# Side-chain substitutions in a minibinder against a Eubacterium TIGR04076 family protein

The target is a TIGR04076 family protein from Eubacterium.

Target sequence: MGALTHTIQPDILTTSTKNVVNQLRACDTEEEEIMSEKVRITVLKKLLLSDVVNQFAGKDAIGICGKFEEGDEYITDGRTVPEGFCTWAWADIFKDIIFVRNNMECIGTLDKQSQIASCTDGFRPVVFRIEPID

Starting minibinder: NIYRERIEKLKEKAKRGEPESEEILKNQKNIFEELMNDEKYKYVSSEKKAMVRNVISFFLKKFEGKPISKKELLKLINMFKDVIEVFIDEVENQ

Structure prediction before any mutation:
């Protein structure tokens, strides 16, 4: 009678409750997202759309972009426009910078963690590569 | 800042999986619209407002009507935070 009564009630319930709470807390801590602190922007290519320029450009829009040189690099966290970076191009690629910084899967690139983007100049676009920096 | 706090609360809800992803996306859109109309930020340039509005629309449209994983949802919330920090930083650096 004493052994049966002694083993039945408080200890078993208390132990089960603690185990459930601990398991829930452990599950709650595993979902850290991966984020790069900064990205590198590389000027890959300066283009001149000669056929469009010849047909539709005015006298003042006759040359390739003068704001960048191919191979130029910029390191940024995306919060401020880097010194010397064209503000038009910055506005065009800002979404891509944020995308890459947050390790979203980029579409159409061999490296899914990097993006190829361009400014929206219809006559002389500039093409950039945006890649994460660890 | 109330917008940072609301985003962090939304992120915690997403980590727990409490509301459906569509409800999380709706709440992000509401936070954004309130931010864009907040008098505190009235002097942010129209160029920066347009850039931010276009980026947020792009992010939300990418996931519209599609299943979204918990990992992708958390990344979306962080991207949203990155974008609004451009707004907040401009005012706080005055």
């Amino acid at each position: 009678m004493g052994a049966l009564t002694h083993t039945i009630q408080p200890d078993i319930l208390t132990t089960s409750t603690k185990n459930v709470v601990n398991q829930l807390r452990a599950c709650d801590t595993e979902e850290e997202e991966i984020m790069s602190e900064k990205v590198r922007i590389t000027v890959l290519k300066k283009l001149l759309l000669s056929d469009v320029v010849n047909q539709f450009a005015g006298k003042d829009a006759i040359g390739i972009c003068g704001k960048f040189e191919e191979g130029d690099e910029y390191i940024t966290d995306g919060r401020t426009v880097p010194e010397g970076f064209c503000t038009w191009a910055w506005a065009d690629i800002f979404k891509d910078i944020i995308f890459v910084r947050n390790n979203m899967e980029c579409i159409g690139t061999l490296d899914k963690q990097s993006q190829i983007a361009s400014c929206t100049d219809g006559f002389r676009p500039v093409v950039f590569r945006i890649e994460p920096i660890d | 800042n109330i917008y940072r706090e609301r985003i962090e609360k939304l992120k915690e809800k997403a980590k727990r999986g409490e509301p459906e992803s569509e409800e999380i996306l709706k709440n992000q859109k509401n936070i954004f619209e309130e931010l864009m109309n907040d008098e505190k930020y009235k002097y942010v340039s129209s160029e920066k407002k347009a850039m931010v509005r276009n980026v947020i629309s792009f992010f939300l449209k990418k996931f519209e009507g599609k299943p979204i994983s918990k990992k992708e949802l958390l990344k979306l919330i962080n991207m949203f935070k990155d974008v609004i920090e451009v707004f907040i930083d401009e005012v706080e650096n005055q």

Every structure and effect on binding described here is a computed prediction, not a measurement.

## Round 1: Met79Ile

Met79, on binder helix 4, lies against the target's Ile98, Phe99, Asn102 and Met104. With isoleucine there, the design ranks lower and the substitution is dropped. The variant has no reliable binding mode. Both residues are hydrophobic, so shape is the likely problem: isoleucine branches near the backbone, where methionine is slim.

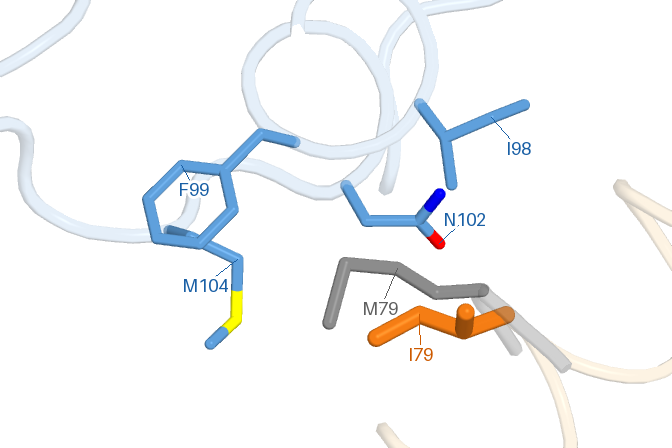
Met79Ile, with the old side chain in gray, the new in orange, and target residues Ile98, Phe99, Asn102 and Met104 in blue. In every panel, a dashed line is a polar contact in that particular model; the text counts only contacts that most of the models share.

## Round 2: Val83Arg + Glu85Asp + Val86Ile

Further along helix 4, Val83 touches target Phe94 and Ile98, Glu85 forms a salt bridge with target Arg79, and Val86 meets both Arg79 and Phe94. Predicted affinity falls, so the starting sequence remains the working design. No convincing complex emerges. Arginine may be a poor fit on a hydrophobic patch near positive target residues, though the three changes cannot be separated here.

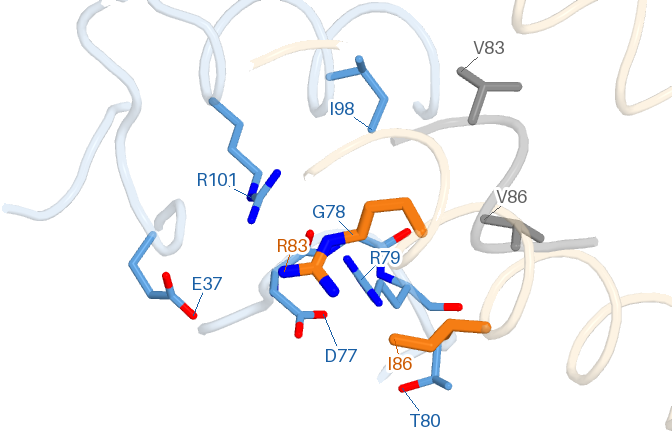
Val83Arg and Val86Ile laid onto the earlier pose, near target Arg79, Ile98 and Arg101.

## Round 3: Leu74Tyr + Lys75Arg + Met79Ala

On helix 4, Leu74 has no steady partner, Lys75 hydrogen-bonds to the backbone of target Asn103 and leans on Met104, and Met79 covers the patch around target Phe99. The ranking is essentially unchanged, and nothing is kept.

In a shifted pose, Tyr74 reaches target Glu33, Arg75 keeps the backbone bond, and Ala79 touches only target Asn102. Binder Leu76 picks up target Met104, while Val83 leaves target Phe94. The gains may simply offset the losses.

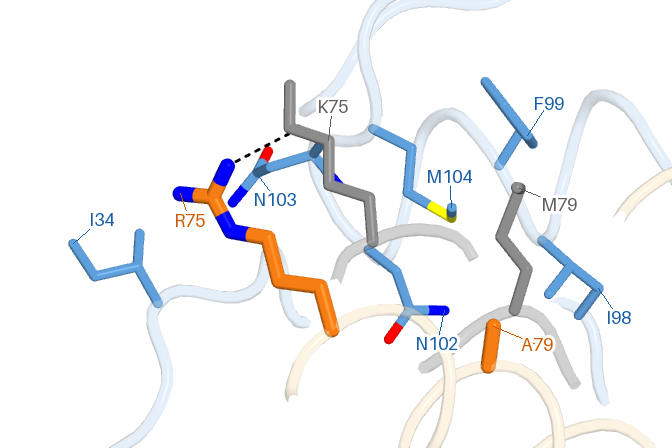
Lys75Arg and Met79Ala with target Ile98, Phe99, Asn102, Asn103 and Met104.

## Round 4: Met51Val + Val55Phe + Phe59Tyr

These residues line binder helix 3 and face a target helix, Met51 at its Ala91 and Phe94, Val55 at its Phe94 and Lys95, and Phe59 at its Ile98 and Phe99. The modelled interaction gets weaker, and the set is discarded. The binder can no longer be placed with confidence. A ring at 55 could wedge the helices apart, but the shorter side chain at 51 or the hydroxyl at 59 may also matter.

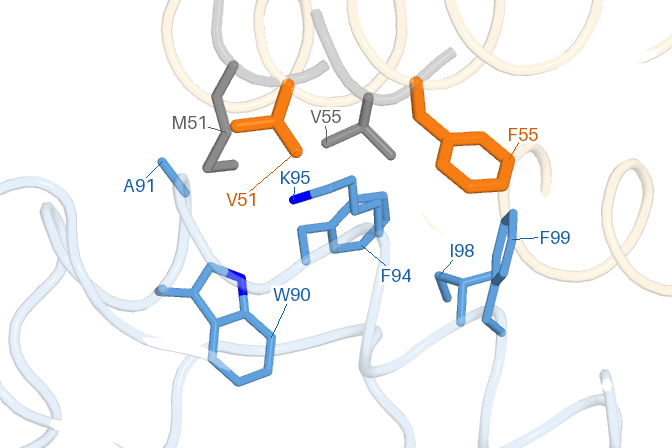
Val55Phe and Met51Val facing target Ala91, Phe94 and Lys95.

## Round 5: Glu5Ala

Glu5, on binder helix 1, makes no lasting contact with the target. Predicted affinity holds about level, and glutamate stays. The pose shifts, but alanine finds no partner either, as expected away from the interface.

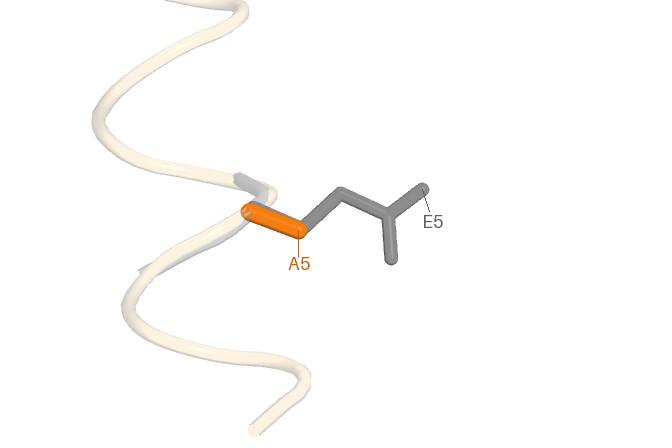
Glu5Ala with the old binder laid onto the new pose and no target residue near enough to draw.

## Round 6: Lys71Leu + Ile84Val + Phe87Leu

None of these three helix 4 residues engages the target consistently. The variant ranks higher and becomes the working design.

Leu71 now rests against target Glu33, presumably along its methylene groups, and the pose adjusts so that binder Asp82 comes off target Ile98. Val84 and Leu87 remain out of contact. The new leucine contact is a plausible cause, but the two smaller side chains could also change how helix 4 sits within the binder.

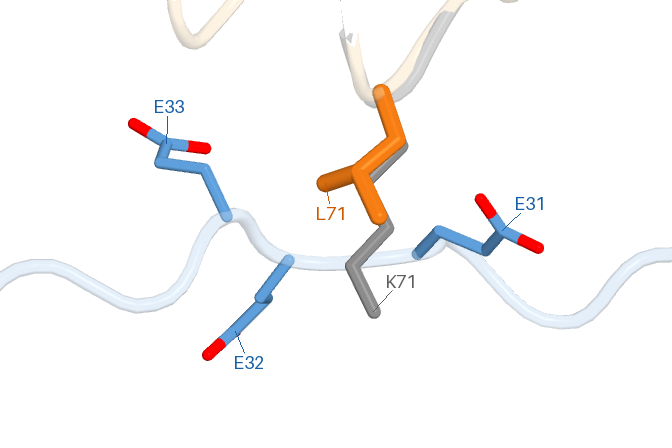
Lys71Leu beside target Glu31, Glu32 and Glu33, with the old binder laid onto the new pose.

## Round 7: Met79Ser

In the working design, Met79 still spans target Ile98, Phe99, Asn102 and Met104. Serine is about equal by the score and is not adopted.

Ser79 trades that packing for a hydrogen bond to target Asn102, and binder Lys75 loses touch with target Met104. The bond may compensate. Taken with the alanine and isoleucine variants, this suggests that position 79 tolerates lost bulk better than branching.

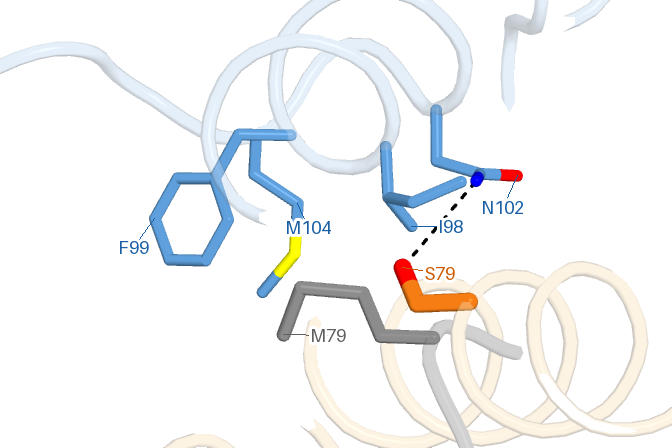
Met79Ser among target Ile98, Phe99, Asn102 and Met104.

## Round 8: Val55Met + Ser69Gln + Val86Asn

Binder Val55 sits against target Phe94 and Lys95, Ser69 lies in a loop with no steady partner, and Val86 touches target Arg79. Predicted affinity falls sharply, and all three are rejected. There is no dependable pose to inspect. This is again a larger residue at 55, which hints at crowding, although asparagine at 86 also removes nonpolar surface.

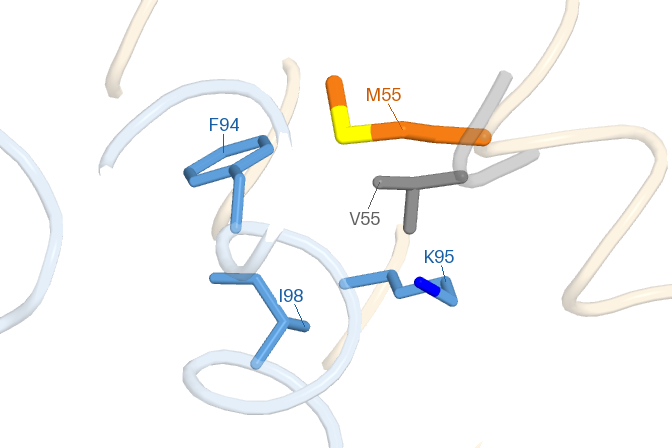
Val55Met laid onto the earlier pose, with target Phe94, Lys95 and Ile98.

## Round 9: Asn78Lys + Val83Tyr + Asp89Tyr

On helix 4, Asn78 hydrogen-bonds to target Glu33, Val83 contacts target Phe94 and Ile98, and Asp89 grazes target Arg79. The combination is far inferior by the score and is set aside. Its placement is uncertain. Tyrosine may be too large for 83, as arginine may have been, and the added net positive charge could be unwelcome near target Arg79 and Arg101.

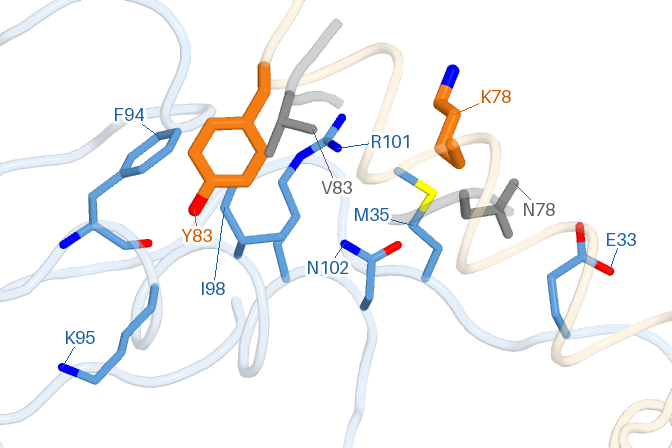
Asn78Lys and Val83Tyr laid onto the earlier pose, near target Glu33, Phe94, Ile98 and Arg101.

## Round 10: Glu20Asn + Glu47Val + Ile68Leu

Binder loop residues Glu20 and Ile68 have no regular target contact, while Glu47 on helix 3 just brushes target Thr87 and Ala91. The modelled interaction is about as strong as before, and the working design stands. None of the new side chains engages. A shift pairs binder Lys11 with target Glu31 and returns Asp82 to target Ile98, without evident benefit.

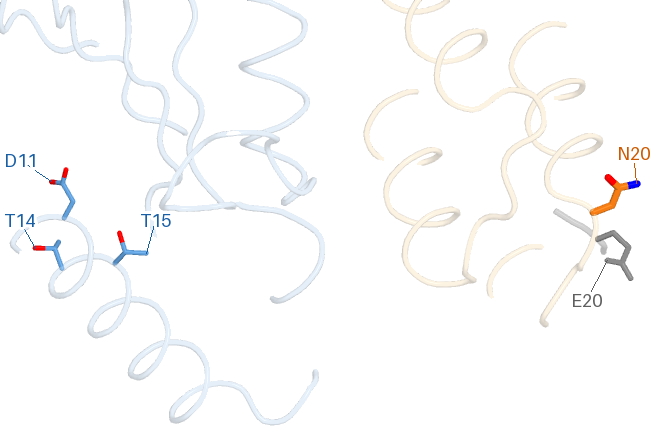
Glu20Asn with target Asp11, Thr14 and Thr15.

## Round 11: Glu47Ile

Here binder Glu47, with its glancing contact to target Thr87 and Ala91, changes alone. Isoleucine is predicted to diminish binding and is not kept. No clear pose results, and the contacts do not explain why, since the similar valine was tolerated in round 10.

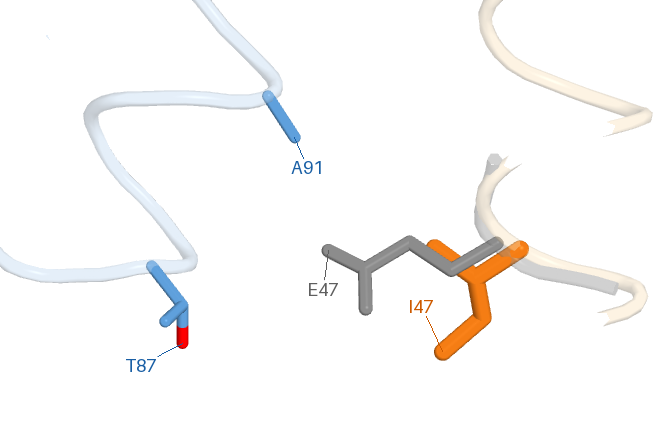
Glu47Ile laid onto the earlier pose, beside target Thr87 and Ala91.

## Round 12: Phe59His + Lys75His + Val86Lys

Binder Phe59 meets target Phe99, Lys75 holds the target's Asn103 backbone and Met104, and Val86 lies against target Arg79. The variant ranks far lower and is dropped. Without a trustworthy complex, each change is suspect: histidine is more polar than phenylalanine and shorter than lysine, and Lys86 would bring a positive charge up to the target's arginine.

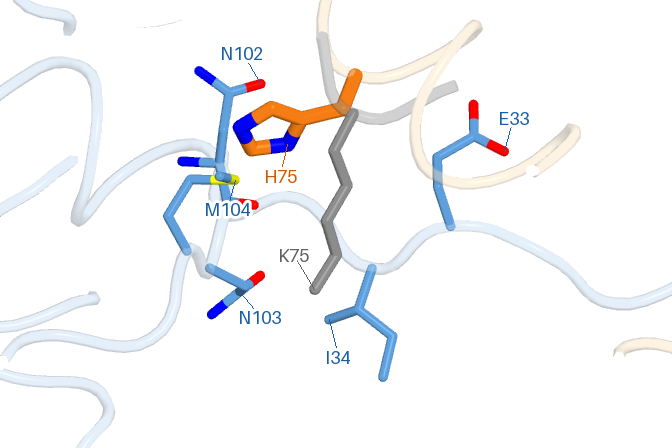
Lys75His laid onto the earlier pose, near target Glu33, Asn103 and Met104.

## Round 13: Gln28Met + Val52Ser + Glu85Asp

Gln28 on helix 2 and Val52 on helix 3 lack stable target contacts, and Glu85 now touches target Arg79 without its original salt bridge. Predicted affinity rises, and all three substitutions join the working design.

Asp85 both packs and pairs with Arg79, while Met28 and Ser52 stay unengaged. The pose moves, restoring binder Asp82 to target Ile98 but also bringing the binder's positive Arg4 and Lys81 near Arg79. The shorter acid may position its charge better, though it is never tested alone and was also part of the lower-ranking round 2 variant.

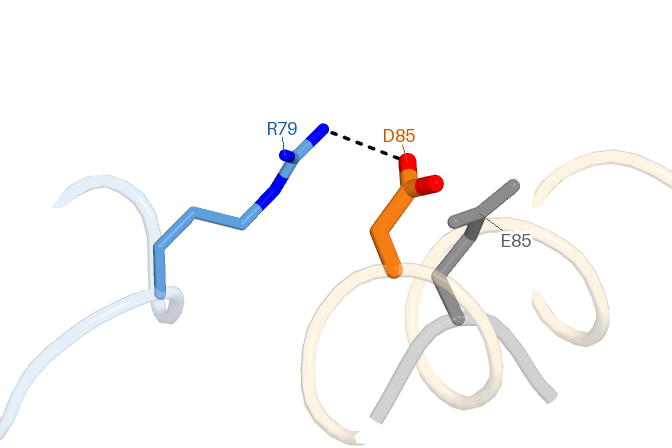
Glu85Asp next to target Arg79.

## Round 14: Val86Ile

Binder Val86 now rests on target Phe94. With one more carbon there, the modelled interaction gets weaker, so valine stays. Ile86 touches both target Arg79 and Phe94, but the binder adopts a different pose. The extra bulk probably displaces a better overall fit, and it may have contributed in round 2 as well.

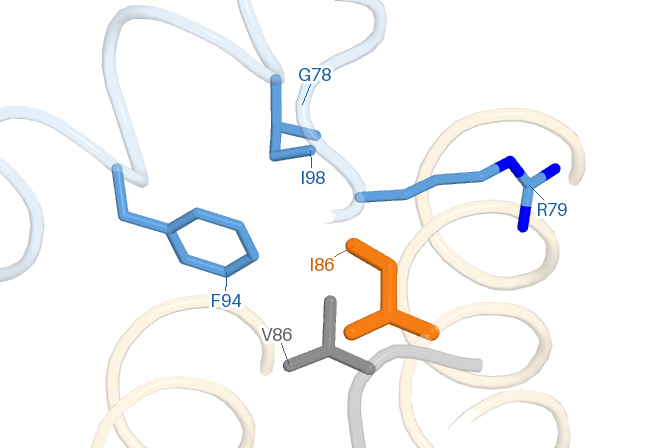
Val86Ile with target Gly78, Arg79, Phe94 and Ile98.

## Round 15: Pro67Ala + Ser69Ile + Lys75Ser

In the loop before helix 4, Pro67 skims target Ile8 and Ser69 has no steady contact. Lys75 bonds to the target's Asn103 backbone and lies along Asn103 and Met104. The set is predicted to diminish binding greatly and is discarded. No well-defined complex remains. Serine is probably too short to reach that backbone, and losing proline may also loosen the loop.

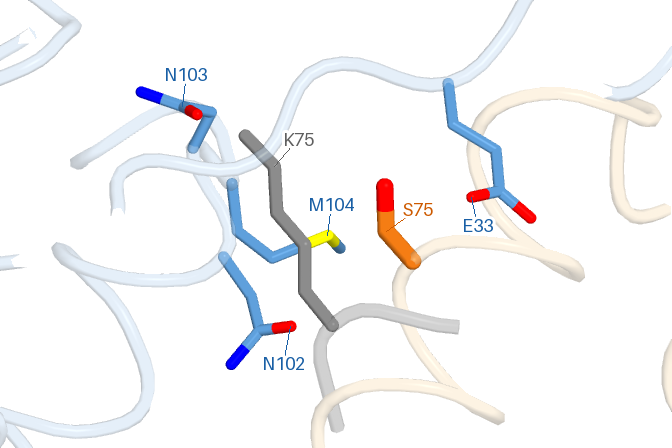
Lys75Ser with target Glu33, Asn102, Asn103 and Met104.

## Round 16: Phe59Trp + Lys62Glu + Leu74Met

On helix 3, Phe59 covers target Ile98 and Phe99, and Lys62 lies across target Phe99 and Met104. Leu74 on helix 4 only just reaches target Glu33. The result is inferior by the score and is not carried forward. Its pose is unresolved. Tryptophan may overfill the site, or glutamate may poorly replace lysine's long aliphatic stem near target Glu105.

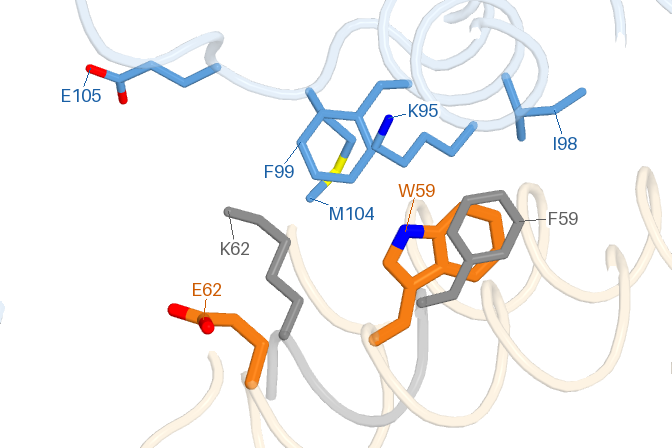
Phe59Trp and Lys62Glu with target Ile98, Phe99, Met104 and Glu105.

## Round 17: Ile68Gln + Lys75Arg + Lys81Trp

Binder Ile68 is unengaged, Lys75 grips the target loop at Asn103 and Met104, and Lys81 on helix 4 sits near the like-charged target Arg79. Predicted affinity falls, leaving the working design unchanged.

Arg75 bonds to the backbones of target Glu33, Asn102 and Asn103 and lies against Ile34, Asn103 and Met104. Trp81 hardly meets Arg79, and Gln68 finds no partner. As the pose shifts, binder Val55 loses target Phe94 and Lys62 loses target Met104, so the richer local network may come at the expense of helix 3.

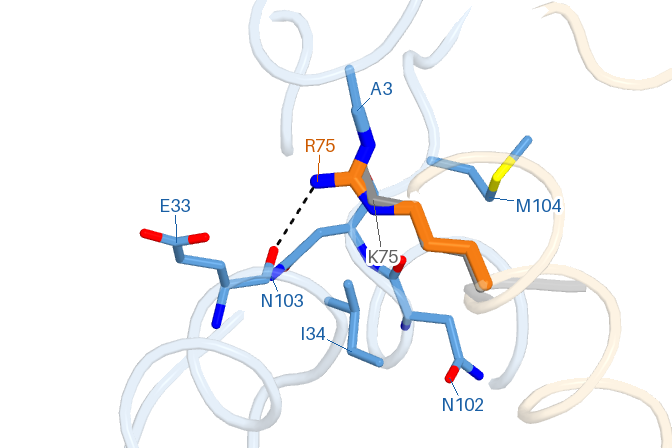
Lys75Arg near target Glu33, Ile34, Asn102, Asn103 and Met104, with the old binder laid onto the new pose.

## Round 18: Ile68Met + Asn78Tyr + Val86Pro

Binder Ile68 has no steady partner, Asn78 lightly touches target Glu33 and Asn102, and Val86 sits on target Phe94. The variant ranks about level and is not retained.

Tyr78 hydrogen-bonds to target Glu31 and joins binder Leu71 and Leu74 against target Ile34, while binder Lys11 also pairs with Glu31. Pro86 contacts target Arg79, from which binder Arg4 withdraws, and Met68 stays free. Meanwhile Phe59 loses target Ile98 and Lys62 loses target Met104. Gains along the acidic loop again seem to be paid for on helix 3.

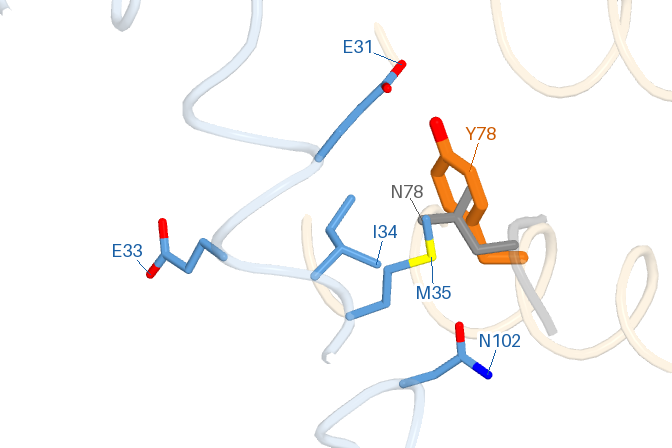
Asn78Tyr with target Glu31, Glu33, Ile34 and Asn102.

## Round 19: Val55Ala

Val55 on helix 3 contacts target Phe94 and Lys95. Alanine is predicted to boost binding greatly and enters the working design. It touches the same two residues in a shifted pose, so new partners at this position are not the explanation. A lone methyl probably lets the helices settle together better, and alanine also favors helix formation. That reading fits the weaker variants carrying phenylalanine or methionine here.

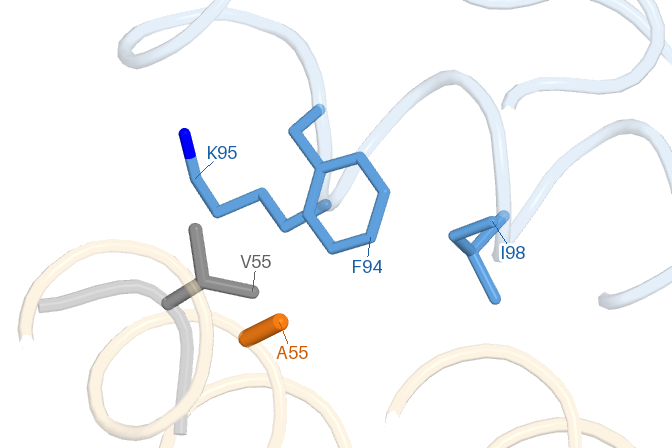
Val55Ala facing target Phe94, Lys95 and Ile98.

## The final design: Gln28Met + Val52Ser + Val55Ala + Lys71Leu + Ile84Val + Glu85Asp + Phe87Leu

The best design combines rounds 6, 13 and 19. It ranks far higher than the start, and its interface is confidently predicted.

Final sequence: NIYRERIEKLKEKAKRGEPESEEILKNMKNIFEELMNDEKYKYVSSEKKAMSRNAISFFLKKFEGKPISKLELLKLINMFKDVVDVLIDEVENQ

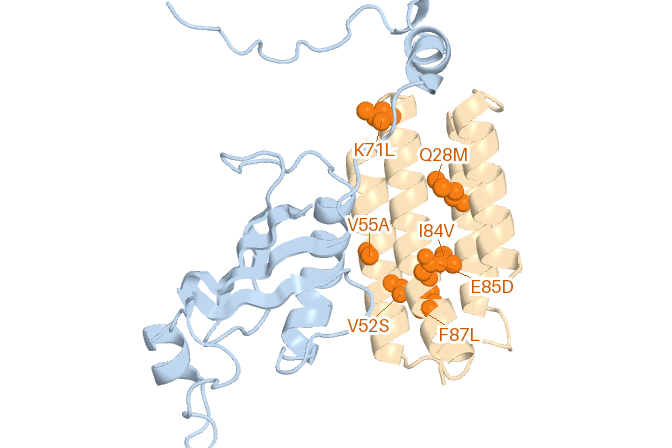
The final complex, with the target pale blue, the binder pale orange, and side chains that differ from the start as orange spheres.

## What this target wants from a binder

The predictions favor a close-fitting, largely nonpolar face over target Phe94, Ile98, Phe99 and Met104. Helix 3 supplies Met51, Ala55, Phe58, Phe59, Phe63 and the stem of Lys62, and helix 4 adds Met79, Val83 and Val86. The clearest preferences, each from a single substitution, are alanine over valine at 55, valine over isoleucine at 86, and methionine or serine rather than isoleucine at 79.

Around that core, the favored design has Lys75 bonding to the backbone of target Asn103, Asp82 engaging target Arg101 and Asn102, and Asp85 and Asp89 pairing with target Arg79. Binder Lys11, Leu71, Leu74 and Asn78 gather around target Glu33.

The predictions disfavor isoleucine at binder position 47. Less certainly, because the changes came in groups, they also disfavor bulky residues at 55 and 83, replacements for Phe59, shorter side chains at 75, and asparagine or lysine at 86. Extra contacts at the rim bring no predicted gain in the variants where helix 3 gives up some of its own.